Minibinder design against a JAB domain-containing protein

Target, a JAB domain-containing protein from Pseudomonadota: MSLVKSEQCTLRFRIRGAAWSLEFSAEVIAGLVSVAQHGRHSLESVGQLYTADATSDPIRVDRMSRLTPAWAGYSGVRLNMAAVKRERAEMYAKGLHCLGFWHTHPESRPTPSHDDIRLAKEHAEAGKSDFEGLVFTIVGTDPFPVGLGVWVHDGTKMWRAESEALGDGQSVT

Starting binder, 68 residues: MKKPYRVRYRIRIYNLKTGKSKLSKVKEVRFSSKKDADTSALGIKIFAGIAPYPNQEAKAEGLEVIED

Structure prediction before any mutation:
Amino acid sequence: MSLVKSEQCTLRFRIRGAAWSLEFSAEVIAGLVSVAQHGRHSLESVGQLYTADATSDPIRVDRMSRLTPAWAGYSGVRLNMAAVKRERAEMYAKGLHCLGFWHTHPESRPTPSHDDIRLAKEHAEAGKSDFEGLVFTIVGTDPFPVGLGVWVHDGTKMWRAESEALGDGQSVT
Amino acid sequence: MKKPYRVRYRIRIYNLKTGKSKLSKVKEVRFSSKKDADTSALGIKIFAGIAPYPNQEAKAEGLEVIED
Repeated sequence: MSLVKSEQCTLRFRIRGAAWSLEFSAEVIAGLVSVAQHGRHSLESVGQLYTADATSDPIRVDRMSRLTPAWAGYSGVRLNMAAVKRERAEMYAKGLHCLGFWHTHPESRPTPSHDDIRLAKEHAEAGKSDFEGLVFTIVGTDPFPVGLGVWVHDGTKMWRAESEALGDGQSVT
Repeated sequence: MKKPYRVRYRIRIYNLKTGKSKLSKVKEVRFSSKKDADTSALGIKIFAGIAPYPNQEAKAEGLEVIED
């Protein structure tokens, strides 16, 4: 398997049934690789994802942020909602629109926990006409794309997005 | 009462077996602030762009935020 430096790669994800895709910029991919939870004492980290152009196809993930959580442990994190809202307002003033959240899992190939699913559903249901935080990204420890889990919640269902290949045998570390 | 911001769009549905598509009537939703309209436009692009049936794909087409 050939390895590609994360700062040189974009990754695309698609949901079955969608004619649009999500494209993570090389800068965001490098950032997500850098926050991965390596080591048994590493705590979960969390942040938000932003796009500069909500109308583009693919929808681009252009910026990631890192939040100070209200609480963080090895296998759990709780958001500080005042900080979440304050950051979204700051980013909006800069022309950036929140797509959702990322957080880390200590395992190699992450799946959403029961708490992750509940949180995604609560945000989607609460997000009436202002669906901020629709994309949920979980960073595992395996090389990307395998180690990067991407889902979209539409208010009713959580849809897993599948990665498009970088090329035969390639991954991002 | 006052909602000067509109999000306008159409839904295109592709039939993956035939390669043909159909385009909906214009859809419009109104908001009282630009921020709410921008946020909703992104949500509409994502949410309304998932076809419910196998062998179909969807996308929001012509999506724009308009102020009166």

The target's site included hydrophobic residues such as W20, I59, L99 and W159, an acidic loop around D130, F131 and E132, and Y92 on a helix. The binder met it mainly with helix 1, the following loop and strand 4. All structures and outcomes here were computed, not measured, and real binding may differ.

Trial 1. Under I to R at position 46, predicted affinity fell far below that of the starting design. In helix 1, I46 had rested against the target's W20 and I59, whereas the variant could not be placed reliably. A charged side chain was probably too costly to bury there.

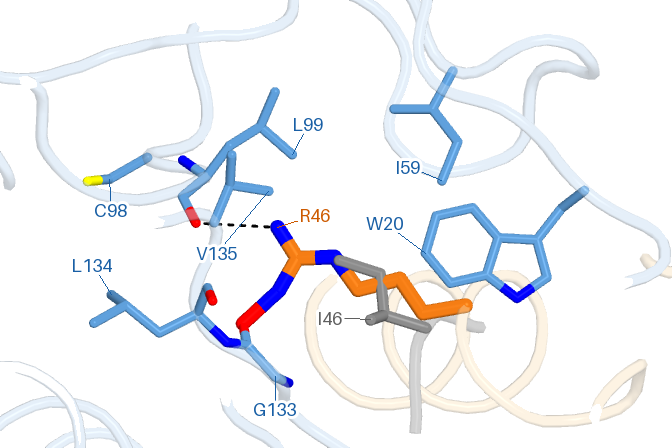
I to R at position 46 near target W20, I59 and L99, with the old side chain gray, the new one orange and target residues blue. Throughout, dashed lines are the polar contacts of just the one model drawn; the text follows the consensus of the predictions, so the two can differ.

Trial 2. With G to Q at position 49 and I to T at position 50, the modelled binding was much weaker than in the running best. The backbone of G49 had hydrogen-bonded to target W20, and loop residue I50 had touched target W159. No dependable complex emerged. Either crowding at 49 or lost hydrophobic surface at 50 could have been responsible.

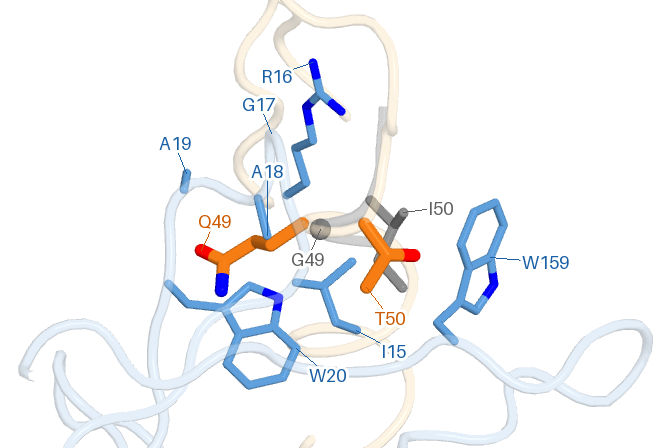
The mutations at positions 49 and 50 near target A19, W20 and W159.

Trial 3. What L to Y at position 42 and E to R at position 57 produced was far weaker predicted binding. L42 had lain against target A54 and L99. E57, in strand 4, had formed a salt bridge with target R14 and touched G17 through A19. The variant's placement was uncertain, but arginine might have repelled R14, and tyrosine might have fitted poorly.

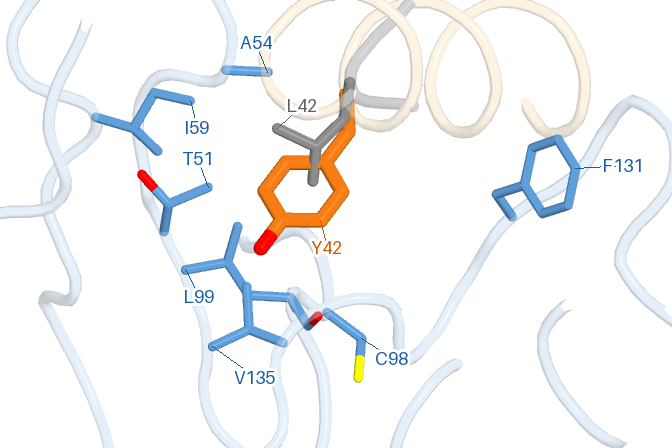
L to Y at position 42, laid onto the earlier design's pose, near target T51, A54 and L99.

Trial 4. With I to V at position 50 and E to Y at position 57, affinity was estimated to be far lower than that of the running best. Again no trustworthy pose formed. Valine offered less reach toward target W159, and tyrosine had no charge to pair with target R14, so either could have contributed.

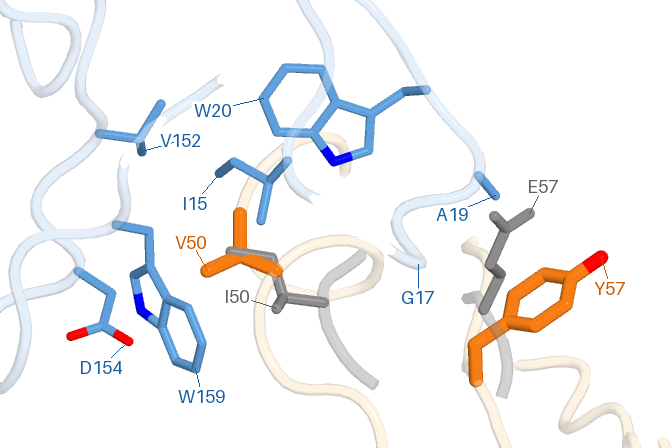
The mutations at positions 50 and 57 near target G17, A19 and W159.

Trial 5. K to Q at position 35 seemed to help predicted binding, and the variant became the running best. Glutamine kept this helix position's contact with target Y92 but gave up the salt bridge to E132, suggesting that the charge pair was dispensable. Elsewhere, binder I50 gained contact with target I15, while binder T39 and K45 lost contact with target D130 and T55, respectively. These shifts did not clearly explain the gain.

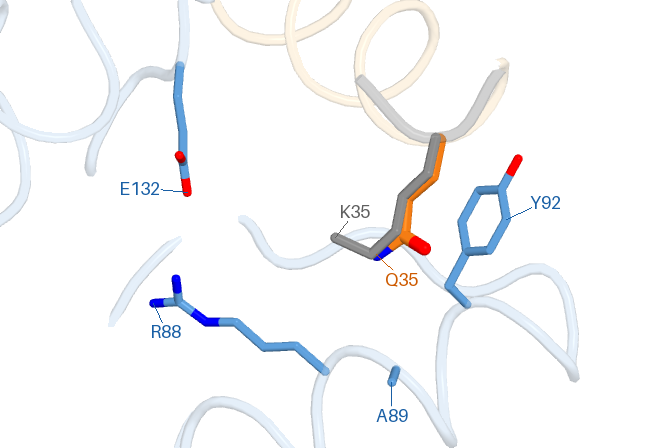
K to Q at position 35 near target Y92 and E132.

Trial 6. Under K to L at position 34, computed affinity hardly moved, and the mutation was not kept. Both residues only grazed target Y92, so this helix position probably contributed little.

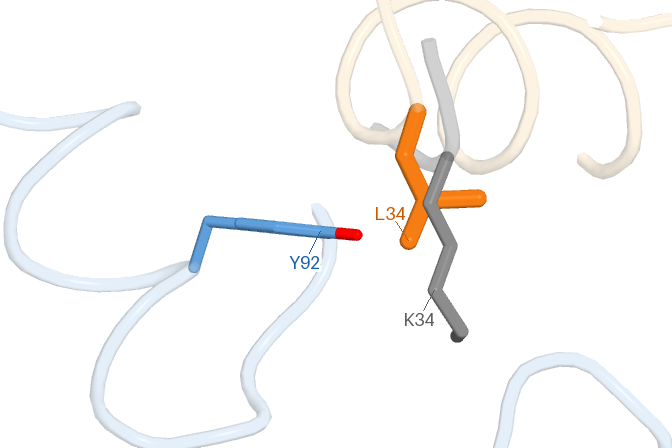
K to L at position 34 beside target Y92.

Trial 7. With L to I at position 42, the modelled binding was about as strong as in the running best, which stayed unchanged. Isoleucine retained target A54 and L99 and exchanged T51 for H97. The patch apparently accepted either aliphatic shape.

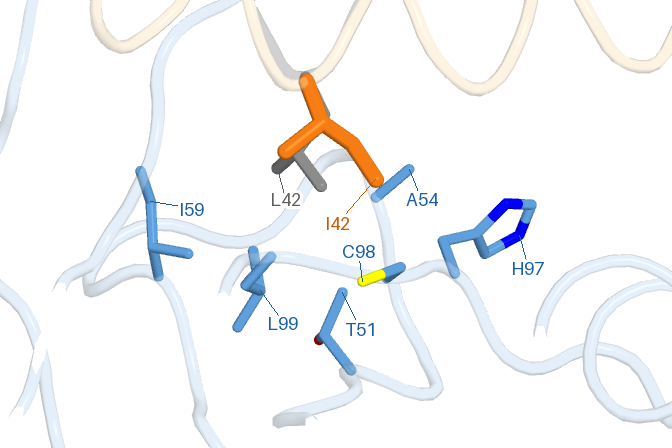
L to I at position 42 near target T51, A54, H97 and L99.

Trial 8. What I to P at position 44 produced was much weaker predicted binding. I44 had met target F131 through both packing and a backbone hydrogen bond, while the variant found no convincing position. Proline lacks an amide hydrogen and probably disrupted helix 1.

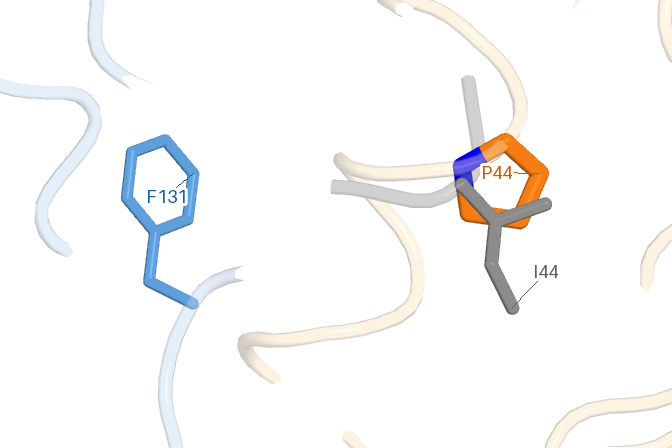
I to P at position 44 beside target F131.

Trial 9. With L to W at position 42, F to T at position 47 and A to M at position 58, affinity was estimated to be lower than that of the running best. Tryptophan traded target T51 for I59 and V135, and threonine kept target D154 but lost F131. Position 58 lost its backbone hydrogen bonds to target G17 and A19, and binder E57 lost its salt bridge. Despite new backbone bonds from binder I46 and G49, strand 4 appeared to have loosened. No mutation could be singled out.

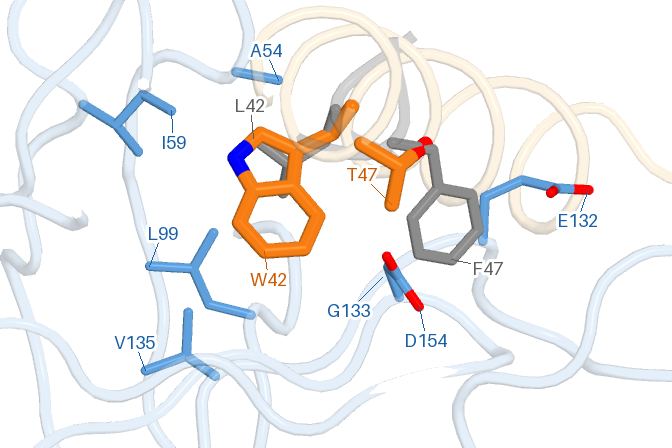
The mutations at positions 42 and 47 near target I59, L99, V135 and D154.

Trial 10. L to K at position 16, K to E at position 25 and I to V at position 46 together seemed to hurt predicted binding badly. Loop positions 16 and 25 made no lasting target contact before or after. Valine stayed against target W20 and added a backbone hydrogen bond to it, but no longer reached V152. Poorer filling was possible, as were effects on the binder's fold.

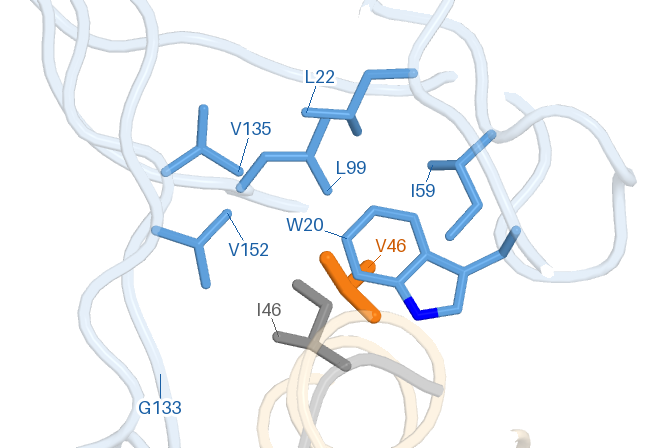
I to V at position 46 near target W20 and V152.

Trial 11. Under K to P at position 59, predicted affinity moved downward. Lysine had touched target A19 and paired with target D57; proline did neither. Binder A58 also lost its backbone bonds to target G17 and A19, suggesting that proline distorted strand 4 besides removing a charge.

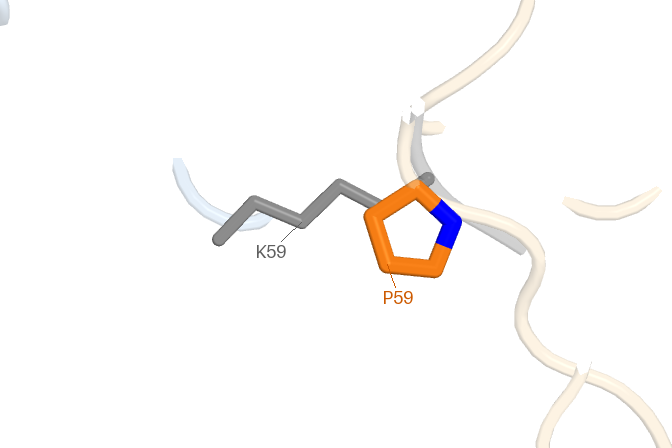
K to P at position 59, with the old binder laid onto the new pose and no target residue close enough to draw.

Trial 12. With Q to E at position 35 and A to R at position 58, the modelled binding was far weaker than in the running best. Q35 had touched target Y92 and A58 had bonded to the target's backbone, but the variant had no reliable pose. Glutamate may have repelled target E132, or arginine may have disturbed the strand.

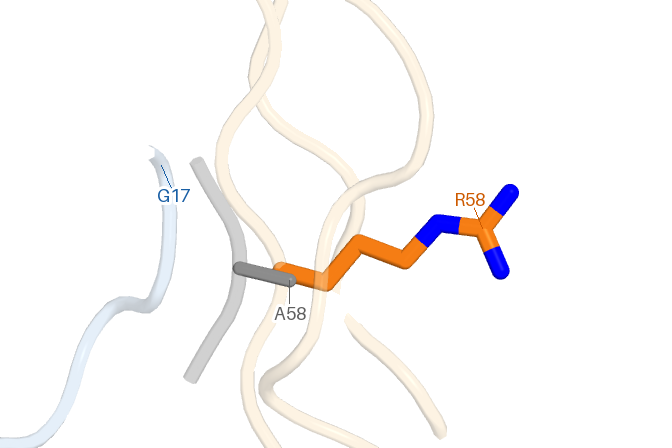
A to R at position 58 beside target G17.

Trial 13. What Y to R at position 14, K to P at position 34 and K to W at position 59 produced was much weaker predicted binding. Position 14, in strand 1, lost target A19, and proline still only brushed target Y92. Tryptophan kept A19 but could not form the salt bridge to target D57. Binder E57 lost its salt bridge too, and binder A51 its backbone bond to target G17. These polar losses may have outweighed new backbone bonds from binder I46 and G49.

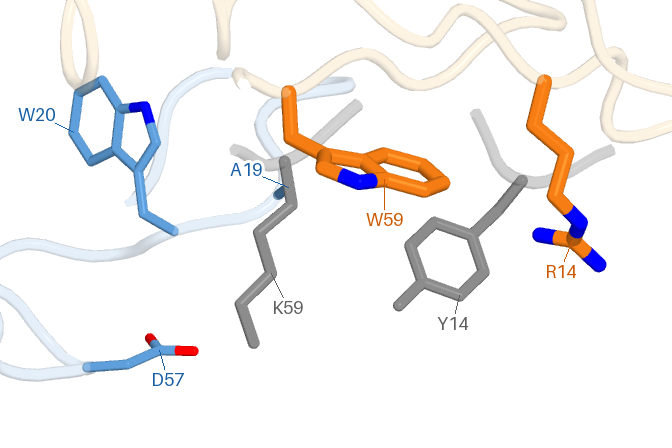
The mutations at positions 14 and 59 near target A19, W20 and D57.

Trial 14. With S to A at position 40, F to A at position 47 and N to D at position 55, affinity was estimated to be higher than that of the running best, and all three were carried forward. Position 40 lost a faint contact with target F131, and loop position 55 remained without a stable partner. A47 kept target D154 and exchanged F131 for E132. Binder G43 gained a backbone hydrogen bond with target G133, which binder I46 now touched as well. Smaller, helix-favoring alanines may have let the helix settle closer, though no mutation was tested alone.

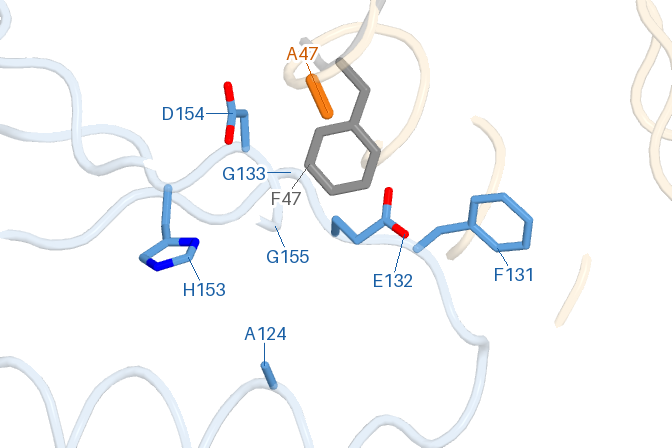
F to A at position 47 near target F131, E132, G133 and D154.

Trial 15. Y to T at position 14 and A to Q at position 58 seemed to help predicted binding, giving a new running best. Position 14 lost target A19, and position 58 lost its backbone bonds to target G17 and A19. Meanwhile, binder K45 and I46 gained backbone bonds to target W20, and binder G49 switched its bond from W20 to A19. Helix pairing may have compensated, although similar bonds had appeared in trials 9 and 13. I46 also lost target V152, so that loss alone probably did not explain trial 10.

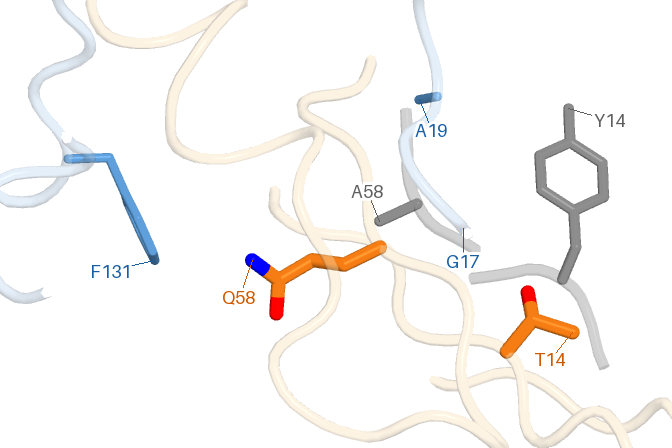
The mutations at positions 14 and 58 near target G17, A19 and F131.

Trial 16. Under Y to W at position 9, I to L at position 44 and A to S at position 48, predicted affinity dropped sharply. Tryptophan in strand 1 barely reached target F131, and leucine traded target S129 for F131. Serine lost alanine's packing against F131, and binder G49 and I50 lost their contacts with target A19 and W20, respectively. The end of the helix may have been unseated, but the responsible mutation was unclear.

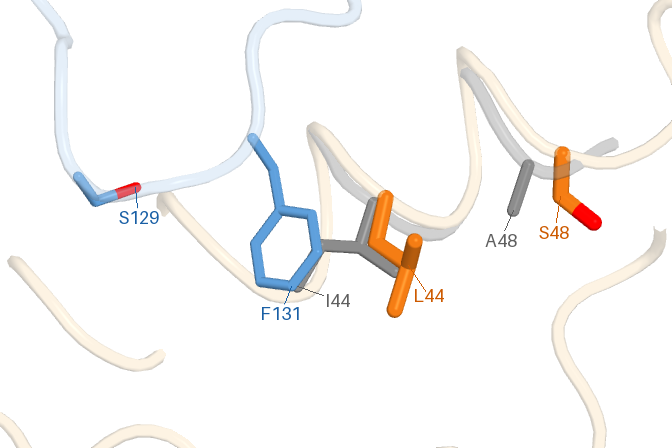
The mutations at positions 44 and 48 near target S129 and F131.

The best design overall came from trial 15. It combined the mutations of trials 5, 14 and 15 and was predicted to bind far better than the start, with a confidently modelled interface.

Final binder: MKKPYRVRYRIRITNLKTGKSKLSKVKEVRFSSKQDADTAALGIKIAAGIAPYPDQEQKAEGLEVIED

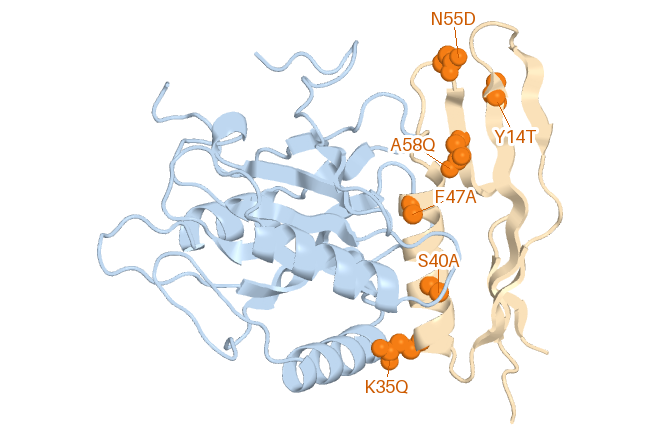
The final complex, with the target pale blue, the binder pale orange and side chains that differ from the start as orange spheres.

The predictions favored an interface carried by helix 1 and the following loop. Hydrophobic side chains suited binder position 42 (leucine or isoleucine, against target A54 and L99), position 46 (isoleucine, against W20) and position 50 (isoleucine, among I15, W20, V152 and W159). Beside target Y92, neutral glutamine was preferred to lysine at binder position 35, while binder D38 supplied a hydrogen bond. Small residues at binder positions 43, 47, 48 and 49 accompanied close contact with target F131 through G133 and A19, though their individual roles were not isolated.

The predictions most clearly disfavored arginine at position 46 and proline at 44 or 59. Replacing G49, I50 or E57 also accompanied large predicted losses, but only in combinations, so those warnings were less certain.